# Side-chain edits to a nanobody directed at a site-specific integrase

The target was a site-specific integrase from Gammaproteobacteria.

Target sequence: MALNHTRIINAKPREKAYKLADEKGLFLYVTPKGGTYWRMKYRFGGKEKLLALGVYPDVSLAKARDKRDESRKLLADGIDPGEYQSHEESRA

Starting nanobody (VHH), numbered sequentially along the chain: QVQLQESGGGLVQAGGSLRLSCAVSGISVGFSIMYWYRQAPGKQRELVAIILDFGIIEYADSAKGRFTISRDNTKNTVYLQMDNLKPEDTAVYYCNADSDGEDYWGQGTQVTVSS

Predicted starting complex, target first:
Amino acid sequence: MALNHTRIINAKPREKAYKLADEKGLFLYVTPKGGTYWRMKYRFGGKEKLLALGVYPDVSLAKARDKRDESRKLLADGIDPGEYQSHEESRA
Amino acid sequence: QVQLQESGGGLVQAGGSLRLSCAVSGISVGFSIMYWYRQAPGKQRELVAIILDFGIIEYADSAKGRFTISRDNTKNTVYLQMDNLKPEDTAVYYCNADSDGEDYWGQGTQVTVSS
């Protein structure tokens, strides 16, 4: 099920954190205090992994999807996007 | 096979400190949403603190500024440092994990704060 802008702006905090799922492993966490965090769930080397893609609304739905698609391209090439992201940060 | 074991509770005077630990097996605390809850006699269980993946942290208003949640991924353990304790903090404290929609609870540890 694809996420949309209306679902995001109408999402209300709950007693526990919950997910608003998009596609291809992308979702938005909604926290009890109203925090909204983009994540991508993926598998690499037989292990389930998470990638942090930023904070809504600084990172929009469209931007989060772009980041997911870039990460999925790395996965298709056999590159762990979590390791790639760490290498880019280390070089700074 | 998932187990959560709280420890570190006890009796302490008002103004004192305690550090609670939650040792976890069967799931990774680094990929789970970890919560501390508490329940005083005759009251509903209430959220105290939450730590998400990547270290995102939130506190209940009653805990803000006095309690600190933290995580040690190498020991697969979550902590709650409780400072400046008050008698109203007296409760059973529970560790809770949400791992991909599966909900796991510890047995709880008693904290008693004397005036």
């Amino acid at each position: 099920m694809a996420l949309n802008h209306t679902r995001i702006i109408n999402a209300k905090p709950r007693e526990k954190a919950y997910k608003l799922a998009d596609e291809k492993g992308l979702f938005l966490y909604v926290t009890p205090k109203g925090g909204t965090y983009w994540r991508m769930k993926y598998r690499f080397g037989g292990k389930e992994k998470l990638l942090a893609l930023g904070v809504y609304p600084d990172v929009s739905l469209a931007k989060a999807r772009d980041k997911r698609d870039e990460s999925r391209k790395l996965l298709a090439d056999g590159i762990d996007p979590g390791e790639y992201q760490s290498h880019e940060e280390s070089r700074a | 096979q998932v187990q959560l074991q709280e420890s570190g509770g006890g009796l302490v005077q008002a103004g004192g400190s305690l550090r609670l630990s939650c040792a976890v097996s069967g799931i990774s605390v680094g990929f789970s949403i970890m919560y501390w809850y508490r329940q005083a006699p005759g009251k509903q269980r209430e959220l105290v603190a939450i730590i998400l993946d990547f270290g995102i942290i939130e506190y209940a208003d009653s805990a803000k500024g006095r309690f600190t949640i933290s995580r040690d991924n190498t020991k697969n353990t979550v902590y709650l440092q409780m400072d400046n304790l008050k008698p109203e903090d007296t409760a059973v404290y529970y560790c809770n994990a949400d791992s991909d929609g599966e909900d796991y609870w510890g047995q709880g540890t008693q904290v008693t704060v004397s005036s």

All structures and changes in binding described here were predicted by computation, and none was measured.

1. The first edit, Glu58→Met, was made in CDR2 of the starting design, which served as the template until a variant bettered it. Glu58 lay against target Thr31 and Lys33 and hydrogen-bonded to Thr31 and the Lys33 backbone. Predicted affinity was far lower. The variant could not be placed reliably on the target, probably because methionine lacks the oxygens that accepted those bonds.

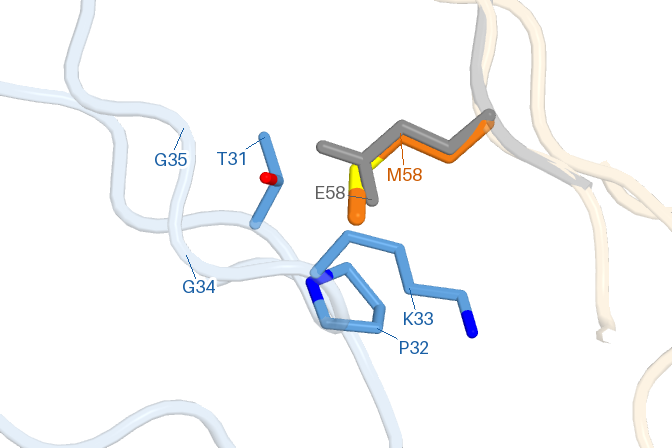
Glu58→Met is overlaid on the template pose near target Thr31 to Gly35, with the old side chain gray, the new one orange and target residues blue. Only one of the repeated predictions is pictured each time, with dashes for its possible hydrogen bonds; the text follows the consensus of the predictions, so the two can differ.

2. Ile33→Phe/Glu58→Pro changed a CDR1 residue resting on target Tyr29 together with the glutamate bonded to target Thr31 and Lys33. The pair came out far behind in the prediction, and no dependable pose emerged. Proline could not supply the glutamate's hydrogen bonds and may have distorted the backbone, but the effects of the two edits could not be separated.

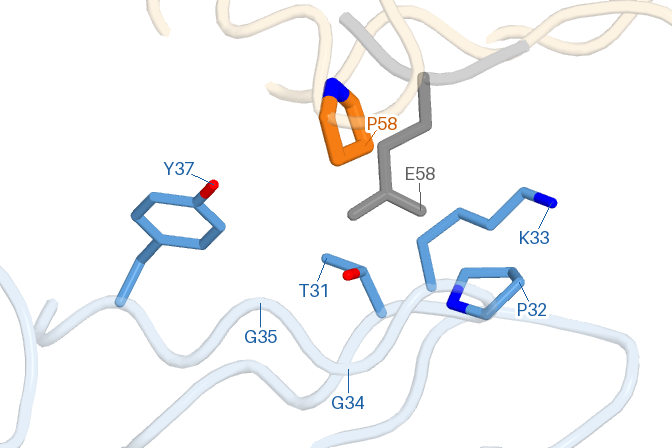
Glu58→Pro is superimposed on the template pose beside target Thr31, Pro32, Lys33 and Tyr37.

3. In CDR3, Asp100→Gln neutralized a residue that formed a salt bridge with target Lys41 but also sat near the like charge of target Glu48. Computed binding went down. Gln100 only grazed those two residues, although binder Glu58 gained a hydrogen bond to target Tyr37. The salt bridge was apparently worth more than relief from the repulsion.

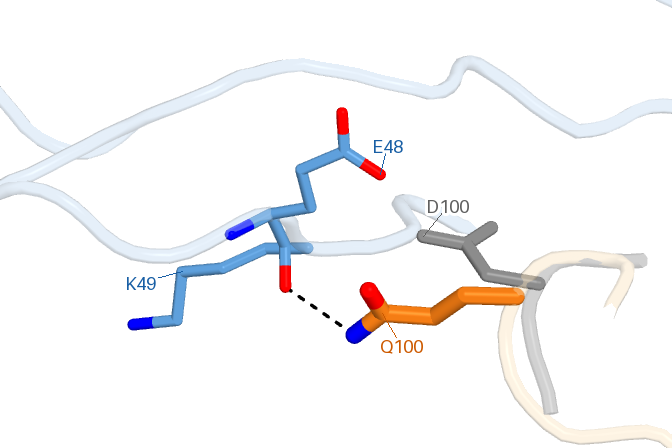
Asp100→Gln is shown near target Glu48 and Lys49, with the template laid onto the variant's pose.

4. Glu58→Leu put a branched hydrocarbon in place of the carboxylate that engaged target Thr31 and Lys33. Predicted affinity fell far below the template's. The binding mode was uncertain, but the result suggested that nonpolar bulk could not stand in for hydrogen bonding at this edge of a target loop.

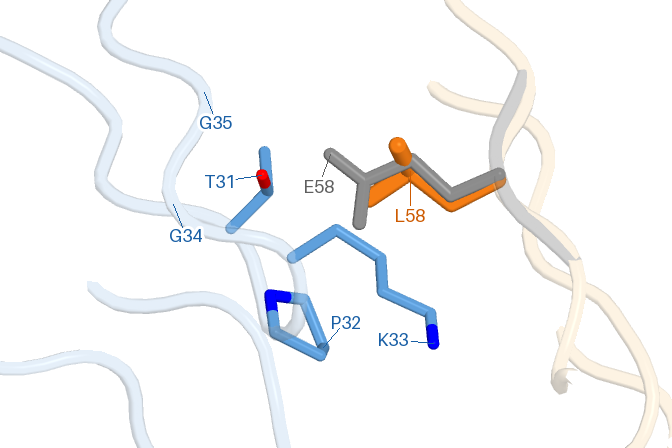
Glu58→Leu is laid onto the template pose alongside target Thr31 to Gly35.

5. Leu52→Trp enlarged a CDR2 side chain that nestled against target Tyr29 and Thr31. Computed binding went down sharply, and the model found no convincing arrangement of the complex. The indole was plausibly too large for the space that leucine filled against the target strand.

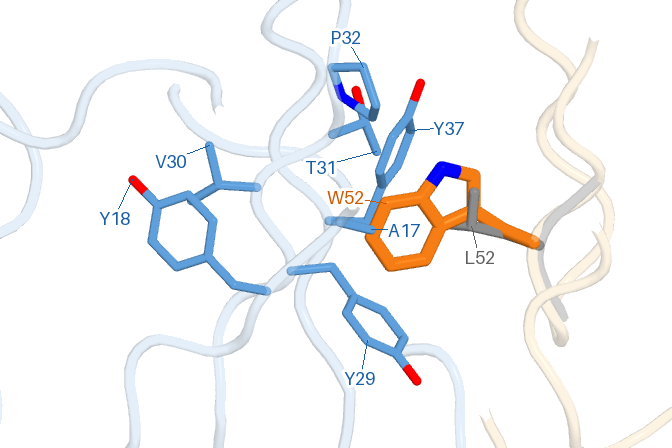
Leu52→Trp is overlaid on the template pose among target Ala17, Tyr29, Thr31, Pro32 and Tyr37.

6. The next edit, Ile56→Asn, replaced the CDR2 residue that leaned on target Tyr37. The variant finished far behind in the prediction. No trustworthy pose was available to inspect, though a polar amide would be expected to cover an aromatic ring less well than isoleucine.

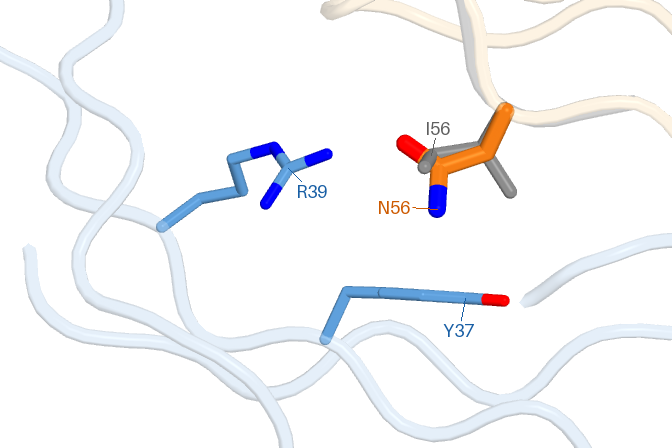
Ile56→Asn is superimposed on the template pose next to target Tyr37 and Arg39.

7. Phe54→Gly removed a CDR2 ring that spread across target Arg39, Leu50, Leu51 and Ala52. Predicted affinity was much lower, and the nanobody's placement became uncertain. Glycine presumably left this patch of strands uncovered, and it may also have loosened the binder's loop.

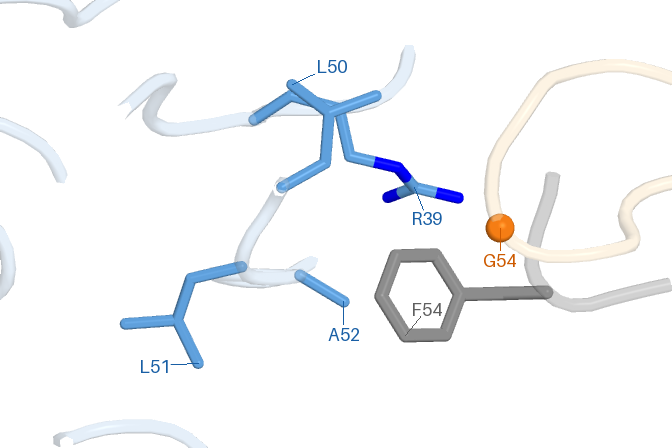
Phe54→Gly is shown with target Arg39, Leu50, Leu51 and Ala52.

8. Ile50→Trp/Asn96→Glu altered a CDR2 contact with target Pro32 and a CDR3 hydrogen bond to target Lys16. The combination came out behind in the prediction. Trp50 reached both Pro32 and Lys33 of the target, Glu96 formed a salt bridge with Lys16, and the backbone of binder Tyr59 bonded to Lys33. However, binder Leu47 lost contact with target Pro32, as did binder Leu52 with target Tyr29. The gains may have come at the cost of existing packing, though neither edit could be blamed alone.

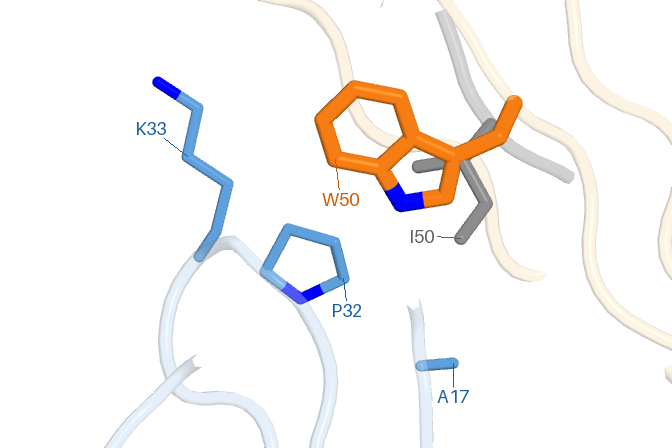
Ile50→Trp is drawn beside target Ala17, Pro32 and Lys33.

9. Glu58→Val placed a short, β-branched residue where glutamate had bonded to target Thr31 and the Lys33 backbone. Computed binding dropped steeply, with no reliable pose. As with methionine and leucine, the missing hydrogen-bond acceptors were the likeliest cause, and the starting design remained the template.

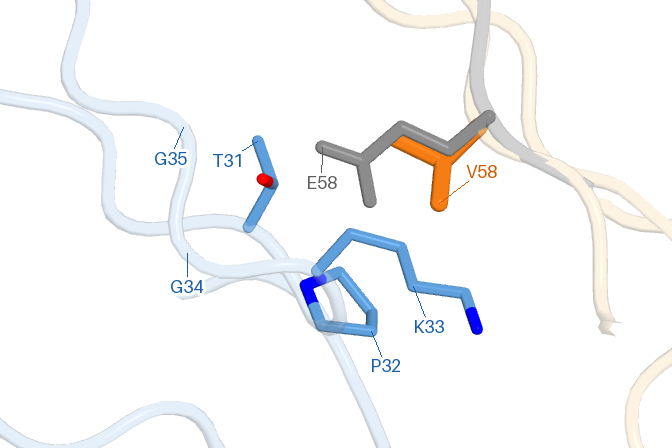
Glu58→Val is overlaid on the template pose near target Thr31 to Gly35.

10. Gly30→Asp/Phe31→Leu changed neighbouring CDR1 residues, neither of which touched the target consistently. Predicted affinity was higher, and the variant became the template. Leu31 settled against target Glu48 and Leu50, and binder Ile33 picked up target Ala17, while Asp30 found no lasting partner. Leucine may have fitted the strand surface more easily than a rigid ring, although this step alone could not divide the credit.

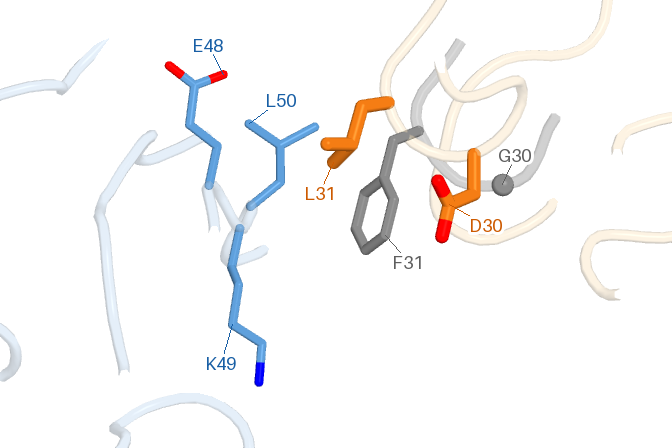
Gly30→Asp/Phe31→Leu is shown with target Glu48, Lys49 and Leu50.

11. Val29→Phe enlarged another CDR1 residue that had no persistent contact with the target. It came out ahead in the prediction and was carried forward with Asp30 and Leu31. Phe29 made no steady contact either, but binder Leu31 now also reached target Lys49, while binder Ile33 lost target Ala17. The benefit was probably indirect, perhaps through a shift in the shape of CDR1.

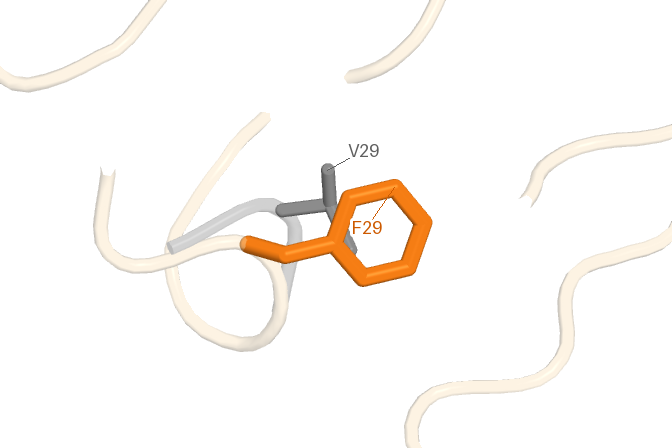
Val29→Phe is shown with no target residue near enough to draw.

12. Glu102→Arg reversed the charge of a CDR3 residue that had no regular partner on the target. Computed binding was essentially unchanged, and the template kept its glutamate. Arginine likewise stayed unengaged, which suggested that charge at this position mattered little.

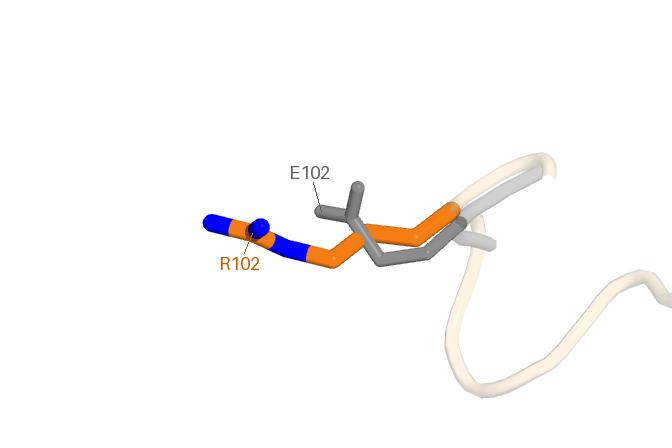
Glu102→Arg is shown without target residues, none being within drawing range.

13. Glu58→Asp kept the charge but shortened by one methylene the side chain that bonded to target Thr31 and the Lys33 backbone. The result was a far lower predicted affinity. Asp58 still touched Lys33 but made neither bond, and the hydrogen bonds from binder Asp53 to target Tyr29 and from the binder's Tyr59 backbone to Lys33, both present in this template, also disappeared. The position seemed to need glutamate's reach as well as its carboxylate.

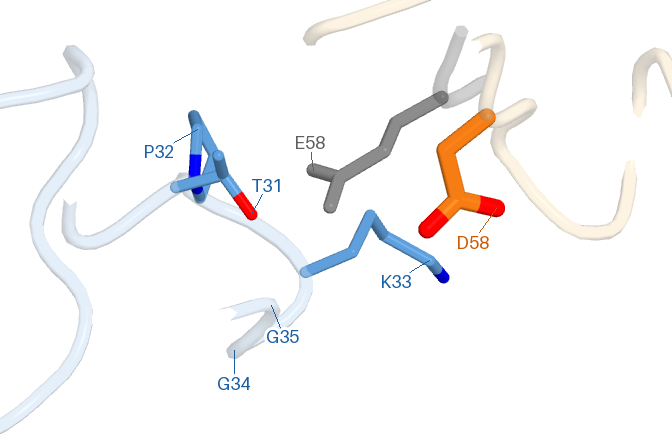
Glu58→Asp is drawn alongside target Thr31 to Gly35.

14. Ile56→Val trimmed one carbon from the side chain resting on target Tyr37. The variant fell far behind in the prediction. Val56 still met Tyr37, but binder Asp53 lost its hydrogen bond to target Tyr29. Isoleucine may have helped to seat CDR2, although the contacts only partly explained so large a loss.

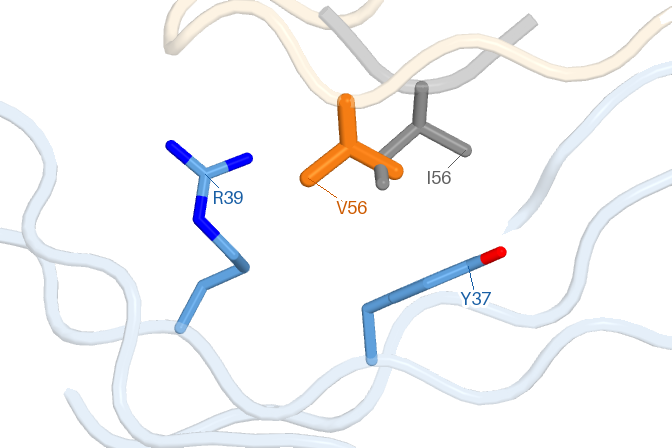
Ile56→Val is shown next to target Tyr37 and Arg39.

15. Leu31→Phe/Ile56→Met restored the original ring where leucine lay along target Glu48, Lys49 and Leu50, and replaced the isoleucine on target Tyr37 with an unbranched chain. Computed binding went down by a wide margin. The complex could not be modelled with confidence, and poorer packing at either site might have been responsible.

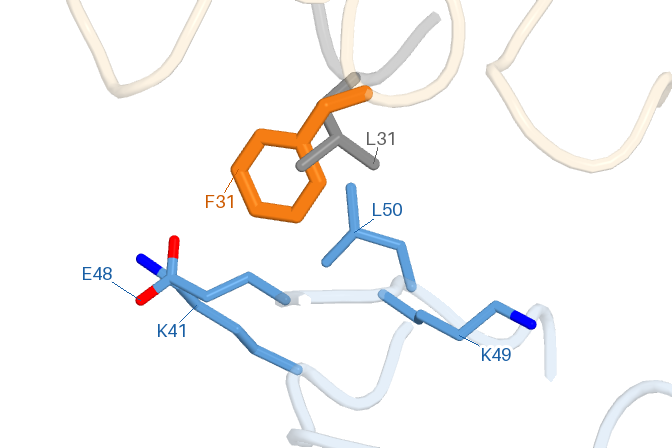
Leu31→Phe is drawn with target Lys41, Glu48, Lys49 and Leu50.

16. Leu31→Phe was then made alone, again replacing the contact with target Glu48, Lys49 and Leu50. Predicted affinity was lower. Phe31 retained only Leu50, which supported a contribution from leucine to the gain in step 10. Because this loss was smaller than that in step 15, Ile56→Met had probably done additional harm there.

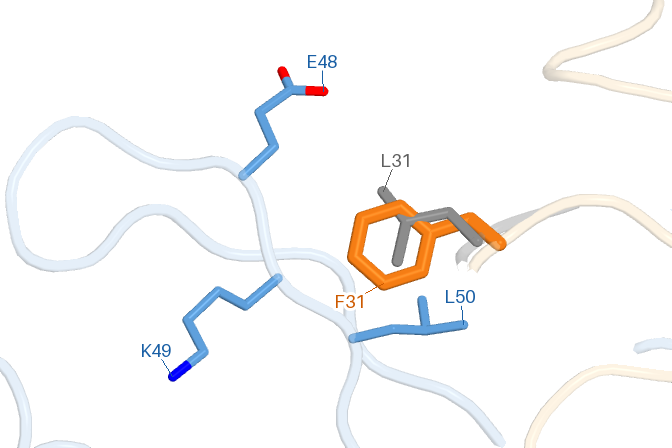
Leu31→Phe is shown beside target Glu48, Lys49 and Leu50.

17. Phe54→Ile/Asp100→Gln exchanged the ring covering target Arg39, Leu50, Leu51 and Ala52 and the acid paired with target Lys41. In the prediction, the pair came out far behind. Ile54 kept only Arg39 and Ala52, and Gln100 had no stable contact. Binder Leu52 also parted from target Thr31, while the binder's own Tyr37 gained a hydrogen bond to the backbone of target Glu15. Asp100→Gln alone had cost less in step 3, albeit on an earlier template, so both edits probably contributed.

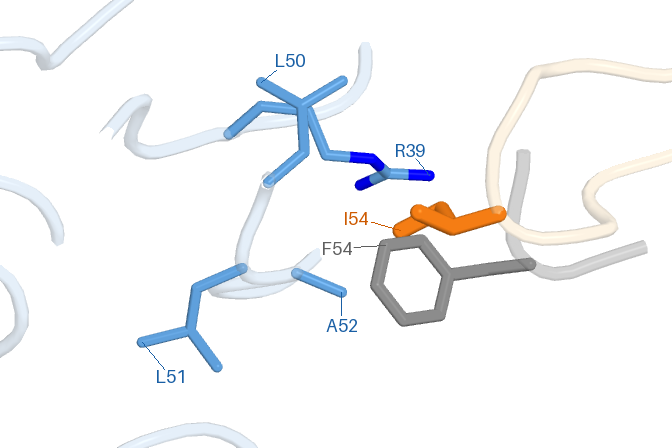
Phe54→Ile is shown against target Arg39, Leu50, Leu51 and Ala52.

The best design overall was the template from step 11, carrying Val29→Phe/Gly30→Asp/Phe31→Leu. Its predicted affinity was far higher than that of the starting nanobody, and its interface was modelled with moderate confidence.

Final sequence: QVQLQESGGGLVQAGGSLRLSCAVSGISFDLSIMYWYRQAPGKQRELVAIILDFGIIEYADSAKGRFTISRDNTKNTVYLQMDNLKPEDTAVYYCNADSDGEDYWGQGTQVTVSS

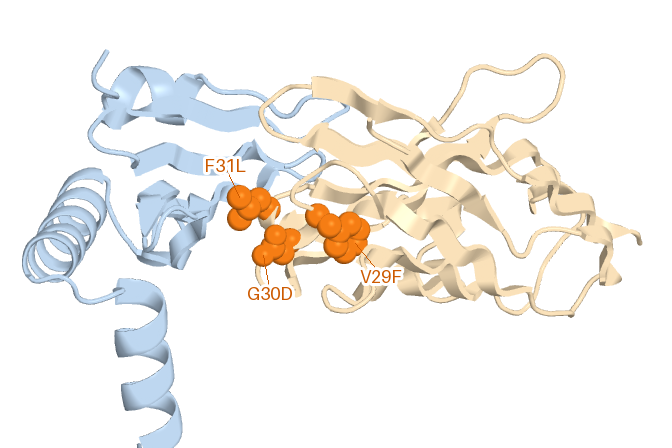
The whole final complex is shown with the target pale blue, the binder pale orange and the side chains that differ from the start as orange spheres.

Taken together, the predictions favored a binder with a closely fitted CDR2. It needed glutamate at position 58 to reach target Thr31 and the Lys33 backbone, isoleucine at 56 against target Tyr37, a broad aromatic face at 54 over target Arg39 and Leu50 to Ala52, and a leucine-sized residue at 52 against target Tyr29 and Thr31. In CDR1, the predictions preferred leucine to phenylalanine at 31, along target Glu48 to Leu50, and phenylalanine to valine at 29. Asp30 was retained but never tested alone.

Acidic binder residues complemented the target's basic ones. The predictions favored keeping Asp100 opposite target Lys41 despite nearby Glu48. Binder Asp53, Asp61 and Asp103 paired with target Arg39, Lys33 and Lys16, respectively, and binder Arg45 with target Glu15, although these positions were never varied. The predictions argued against shorter or nonpolar residues at 58, added bulk at 52, loss of the ring at 54, neutralization at 100, and even conservative replacement at 56.